Q: How does a nanobody grip a site where a strand's backbone needs hydrogen-bond partners and the neighboring helix carries long polar and charged side chains? The target is an ABC-type transport auxiliary lipoprotein component domain-containing protein from Syntrophaceae.

Target: MNRTAMLILSALALLAASCASNRPAQFYTLNPAAAQTAAAPADCAVSVGPVFVPAAVDRPQIVLLTGPNQVFISEFDRWAAPLKEDIPRVVAHNLASLLGTSQVTVFPQSTALEASYRVVIDILQMESVSGKEIILDARWTVSSPKDGRALNNRMRIAEPARGGGYAELVAAHSRAFAQLSGRIADTIREMERQKQ

Starting nanobody: QVQLQESGGGLVQAGGSLRLSCAASGRTLSDYTVGWFRQAPGKEREFVAAIIWSSGYAYDADSVKGRFAISRDNAKNTVYLQMNSLKPEDTAVYYCAAPDDTKTGSSDSIYDYWGQGTQVTVSS

Folding the sequences together gives this model.
């Protein structure tokens, strides 16, 4: 084997080692998972937000629950946007589908659109259990500014994510927000029925 | 303290239909979720469909979407699973389940009460 071939093989080995040291971050968004309703369109405007998120998960990195008092914070698997922004966006999209209307906006909206209903969501628990499930525990309030009515409720949702990947965990969270949105839509329709 | 009883299982040819019933006793289901799960031999139990009783909001697994429909009858305290366009892979024991409180979702971890199951067999 000539000396030129040995030098080329050594240079290729060094280049391969350098490339192996880089690992790109993966970025995830919630996806609206609620199906379009067959029910009659609601004729009302809805404003979604603010949404309050627990401090433990209010960060760019996706947080995994690894024990009763222990988490793992991934440096390479991240939310593409703050949860305080992504959650209202996905809930608004779900509500538009569930209510059959495009009059659903995200608070604070700079364009003046008077809302018939305001939806505030307090996330009490948002946990990602690797290889098992996600848990979403949320309280919400739907209020009508024009007549002062308000209804609130709490909902705890568990969705499986047994494949263990971050994509599956985010998909499970997306399904949970679709179910939460379904209960919020039902509350809005009930308040609409109570109008004379 | 709720008891759940499934019925309506049986043998059916592919493309056929069945309606499963889940009758509850011991309490009213009006404020809670009722879910359907199934387990085929050698497989893990999987989610099929659920309904949030108070609202009628229903959700289902992708494997049954468009073929199965879940509904409720308040007067009979009963949940139904209408299964259409049945396939051999739908063969399983079907269980209804309910949580002890207002929890919901498709994870079996939140369901506290389970029926004894009803066999559905779909022949080709």

A: Every structure and binding effect here is computed, not measured. With each chain numbered sequentially, the binder's CDR3 loop pairs with the target backbone at Arg156 and Ala158, while CDR2 lies against the target helix from Gln179 to Asp186. Framework Glu44 forms a salt bridge with target Arg162.

Q: Binder Ser106, in CDR3, hydrogen-bonds to target Ala158 and Glu159. What does Ser106Val do?

A: Predicted affinity falls sharply, and no reliable pose emerges. Valine lacks the hydroxyl, and its branching may crowd the strand pairing.

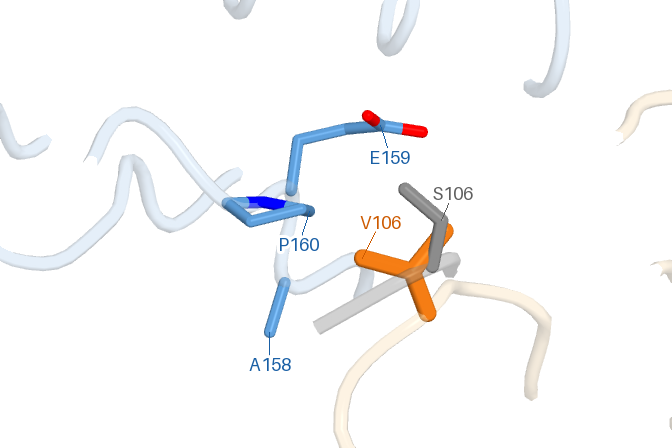
Ser106Val, with the old side chain gray, the new one orange, and target Ala158, Glu159 and Pro160 blue. The close-ups each come from a single predicted structure, whose polar contacts are dashed; the text counts only contacts that most of the models share.

Q: Gly105, next door, grazes target Ile157, Ala158, Glu159 and Gln179. What about Gly105Val?

A: The calculation strongly disfavors it and cannot place the binder with confidence. There may be no room for a side chain between strand and helix.

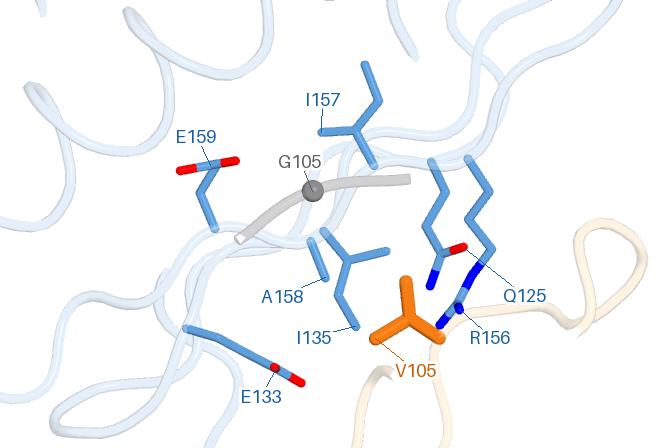
Gly105Val overlaid on the earlier pose, near target Ile157, Ala158 and Glu159.

Q: And Ser106Thr, at the serine bonded to target Ala158 and Glu159?

A: The modelled interaction gets much weaker, with no dependable pose. Threonine keeps a hydroxyl, so its extra methyl is the likely problem.

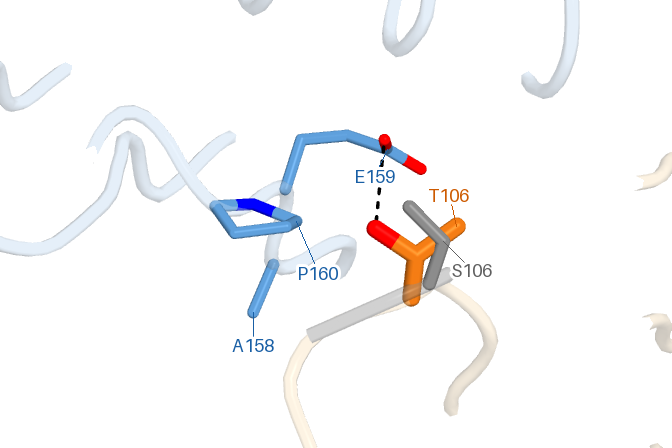
Ser106Thr beside target Ala158, Glu159 and Pro160.

Q: In CDR2, Ile52 rests against target Arg183. How does Ile52Phe fare?

A: Predicted affinity rises greatly, and this mutant becomes the working design, the basis for further replacements and comparisons. Phe52 covers target Gln179, Gly182 and Arg183; its flat ring probably suits the patch that glycine leaves open on the helix. Binder Thr102 gains a hydrogen bond to the target's Arg154 backbone, while binder Tyr57 and Ser107 each lose some packing.

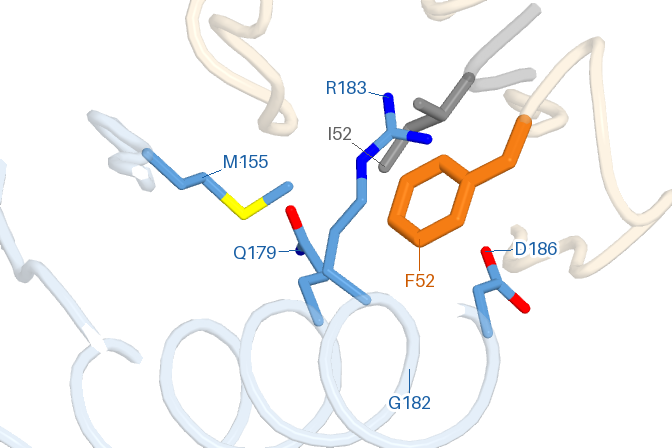
Ile52Phe with target Gln179, Gly182 and Arg183.

Q: Thr33, in CDR1, just brushes target Arg183. What happens with Thr33Glu?

A: It is heavily disfavored by the calculation. Glutamate only skims target Gln179 and Arg183, forming no salt bridge, and binder Thr102 trades its bond to target Arg154 for one to Arg156. The longer side chain may disturb its neighbors for little return.

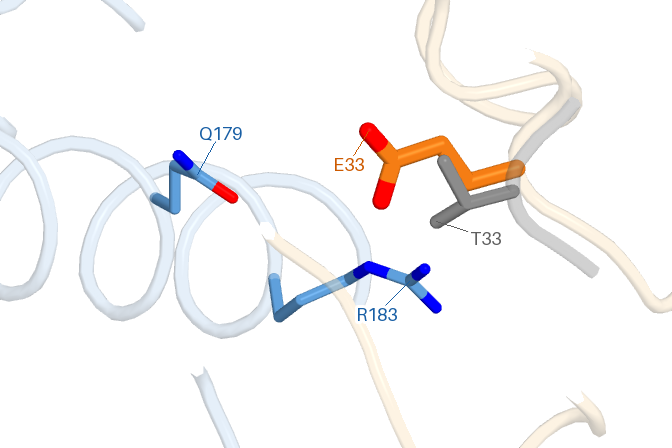
Thr33Glu near target Gln179 and Arg183.

Q: The backbone of binder Gly105 now hydrogen-bonds to target Gln179. What of Gly105Ser?

A: Predicted affinity drops steeply, leaving no trustworthy pose. Even a small side chain seems too much, or the loop needs backbone angles that favor glycine.

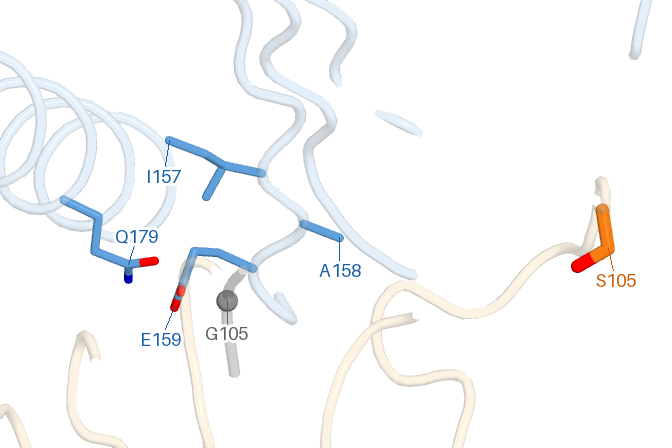
Gly105Ser overlaid on the earlier pose, with target Ile157, Ala158, Glu159 and Gln179.

Q: Ser107, in CDR3, bonds to target Glu133 and both pairs with and touches Ala158. What follows from Ser107Gly?

A: The modelled interaction becomes far weaker, and the binder's placement is uncertain. Glycine removes the hydroxyl and probably loosens the loop.

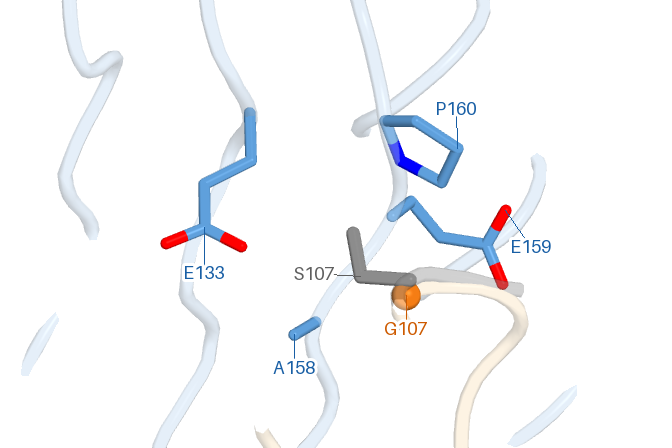
Ser107Gly with target Glu133, Ala158 and Glu159.

Q: Binder Thr104 pairs with the target backbone at Arg156 and Ala158 and contacts Met155, Ile157 and Gln179. How about Thr104Tyr?

A: Predicted affinity falls. Tyrosine keeps the pairing and the Met155 contact but exchanges target Ile157 and Gln179 for Arg183, which also gains a salt bridge from binder Asp31. Compact threonine apparently fits better against the strand.

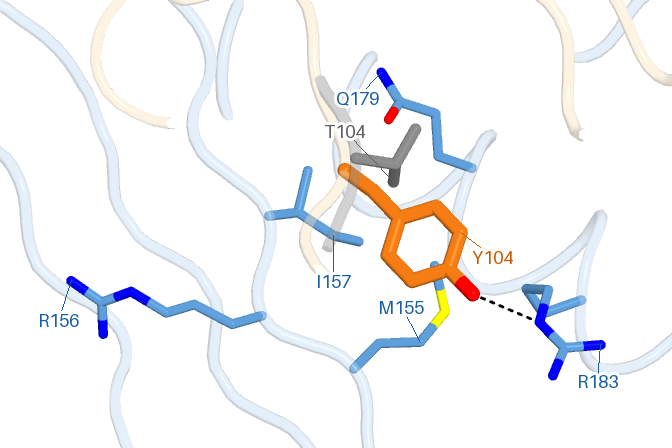
Thr104Tyr among target Met155, Arg156, Ile157, Gln179 and Arg183.

Q: Tyr32, in CDR1, scarcely reaches target Arg183. What does Tyr32Thr bring?

A: The calculation favors it, so Thr32 joins Phe52 in the working design. Threonine makes the same glancing contact, which leaves the gain unexplained.

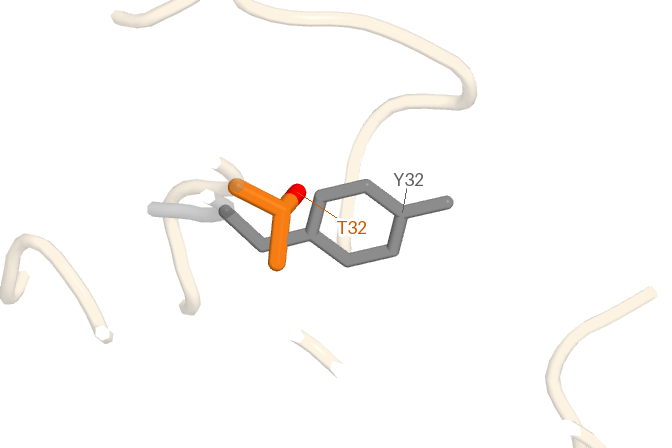
Tyr32Thr, with no target residue close enough to be drawn.

Q: And Thr33Tyr, at the neighboring threonine that brushes target Arg183?

A: The modelled interaction weakens greatly. Tyrosine lies against target Met155 and Arg183, but binder Phe52 loses target Gly182, and binder Gly105 loses its bond to target Gln179. The added bulk seems to displace more valuable contacts.

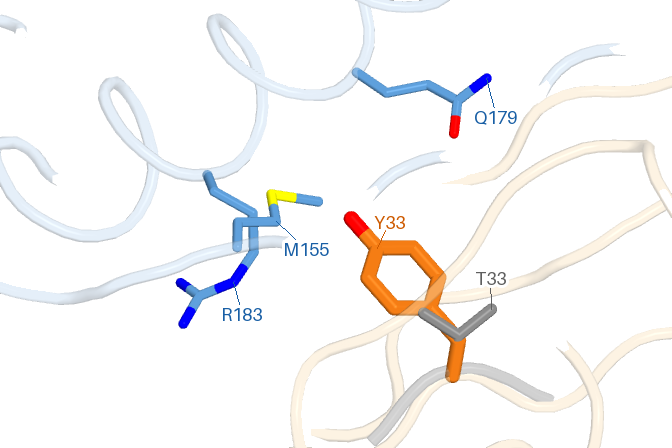
Thr33Tyr with target Met155, Gln179 and Arg183.

Q: What does Gly105Leu do to the glycine bonded to target Gln179?

A: Predicted affinity falls a long way, and no convincing pose appears. Leucine presumably meets the same limit on space or backbone shape as valine and serine.

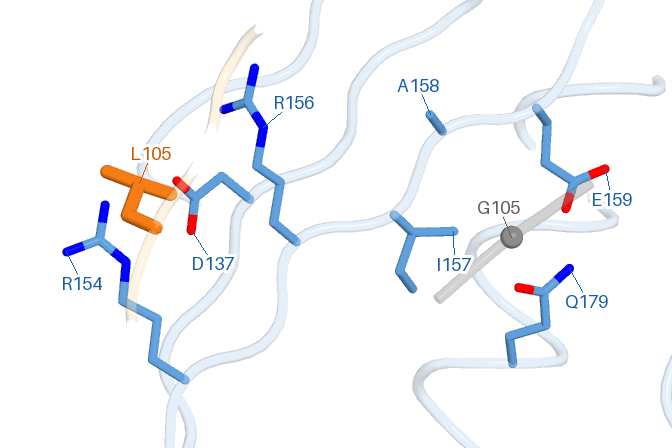
Gly105Leu overlaid on the earlier pose, near target Arg156, Ile157, Ala158 and Gln179.

Q: Thr102, in CDR3, hydrogen-bonds to the backbone of target Arg154. What about Thr102Gln?

A: The modelled interaction gets stronger, and the working design takes this replacement. Gln102 bonds to target Asn153, lies along Arg154 and pairs backbones with Arg156. Binder Ile110 also takes over from Lys103 in packing against target Arg156. The longer amide side chain plausibly extends the grip along the strand.

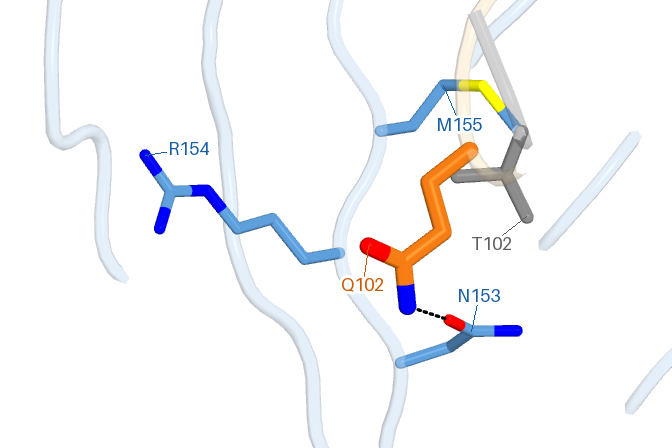
Thr102Gln beside target Asn153, Arg154 and Met155.

Q: That CDR3 Ile110 now leans on target Arg156 and Ala158. How does Ile110Gln compare?

A: This mutant is strongly disfavored by the calculation. Glutamine still touches Ala158 and hydrogen-bonds to Arg156, but binder Ser109 loses its bond to target Glu133. Nonpolar packing against the arginine appears to be worth more than a polar link.

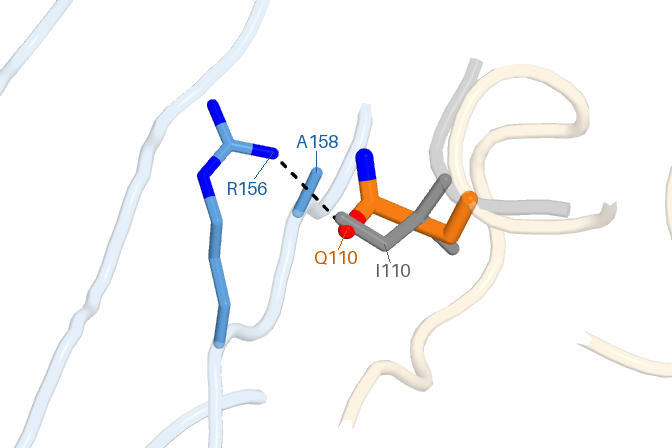
Ile110Gln with target Arg156 and Ala158.

Q: In the working design, Ser109 bonds to target Glu133. What comes of Ser109Val?

A: Predicted affinity falls substantially. Valine finds no lasting contact, the pose shifts, and binder Glu44 loses its salt bridge to target Arg162. The hydroxyl likely helps anchor this end of CDR3.

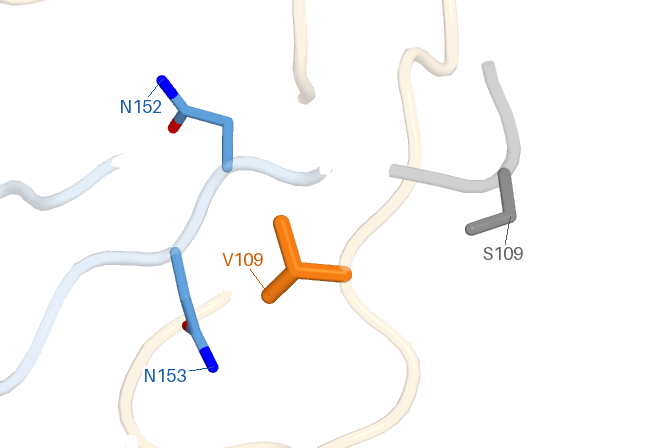
Ser109Val, with the earlier binder overlaid on the mutant's pose, near target Asn152 and Asn153.

Q: Binder Ser106 bonds to target Ala158 and Glu159 and now touches Pro160 too. And Ser106Pro?

A: The calculation disfavors it by a wide margin and yields no reliable pose. Proline has neither a hydroxyl nor a backbone NH, and its ring probably distorts the pairing.

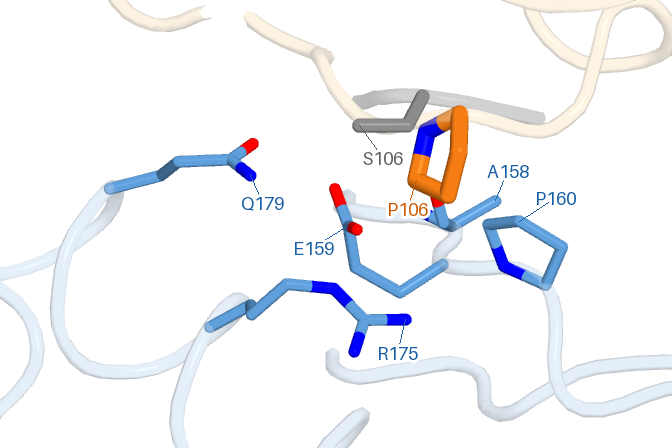
Ser106Pro overlaid on the earlier pose, with target Ala158, Glu159 and Pro160.

Q: Binder Phe52 covers target Gln179, Gly182 and Arg183. What does Phe52Leu change?

A: The modelled interaction gets much weaker. Leucine merely grazes target Met155 and Arg183, and binder Gln102 loses its bond to target Asn153. As with isoleucine, hydrophobicity without a broad ring seems insufficient.

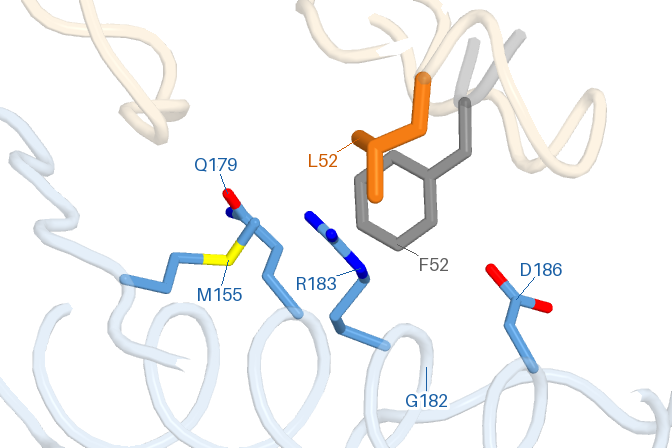
Phe52Leu with target Met155, Gln179, Gly182 and Arg183.

Q: How does Gly105Asn fare, given that glycine's backbone bond to target Gln179?

A: Predicted affinity falls sharply. The binder adopts a different pose, with Asn105 bonding to the target backbone at Arg154 and Arg156. The original arrangement apparently cannot accommodate this side chain either.

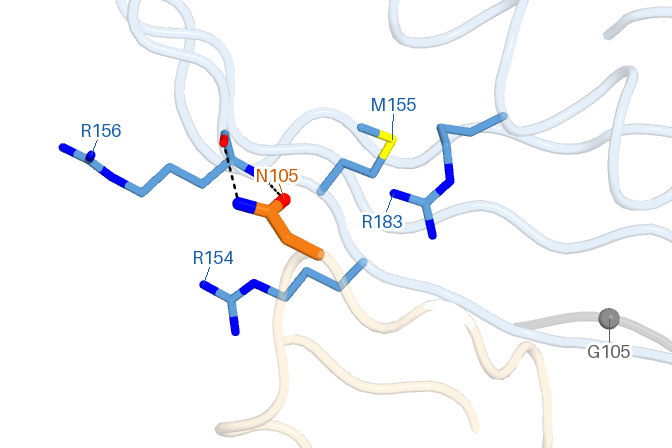
Gly105Asn, with the earlier binder overlaid on the mutant's pose, near target Arg154, Met155 and Arg156.

Q: Which design comes out best overall?

A: The one carrying Tyr32Thr, Ile52Phe and Thr102Gln. Its predicted affinity is far above that of the starting nanobody, and its interface is modelled with confidence.

Final sequence: QVQLQESGGGLVQAGGSLRLSCAASGRTLSDTTVGWFRQAPGKEREFVAAIFWSSGYAYDADSVKGRFAISRDNAKNTVYLQMNSLKPEDTAVYYCAAPDDQKTGSSDSIYDYWGQGTQVTVSS

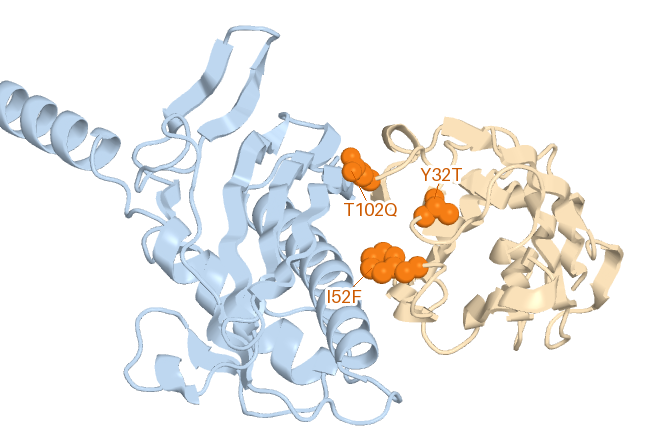
The final complex, with the target pale blue, the binder pale orange, and the side chains that differ from the start as orange spheres.

Q: So what does this target want from a binder?

A: The predictions favor a CDR3 that pairs with the target strand at Arg156 and Ala158. On the binder, that means a long amide at 102, compact threonine at 104, glycine at 105 and serine at 106. Hydroxyls at 107 and 109 meet target Glu133, and nonpolar Ile110 rests against the strand.

On the helix, they favor an aromatic ring at binder position 52 over target Gly182, and in CDR1 they prefer threonine to tyrosine at 32 for no evident reason. Binder Ser55, Tyr59 and Glu44 add polar links to target Asp186, Gln179 and Arg162 respectively, though no mutant tests them.

The predictions argue against a side chain at binder position 105, branching or proline at 106, larger residues at 33 or 104, an aliphatic residue at 52, glutamine at 110, and removing the CDR3 serine hydroxyls. A new contact seems to help only when the strand pairing and helix packing survive it.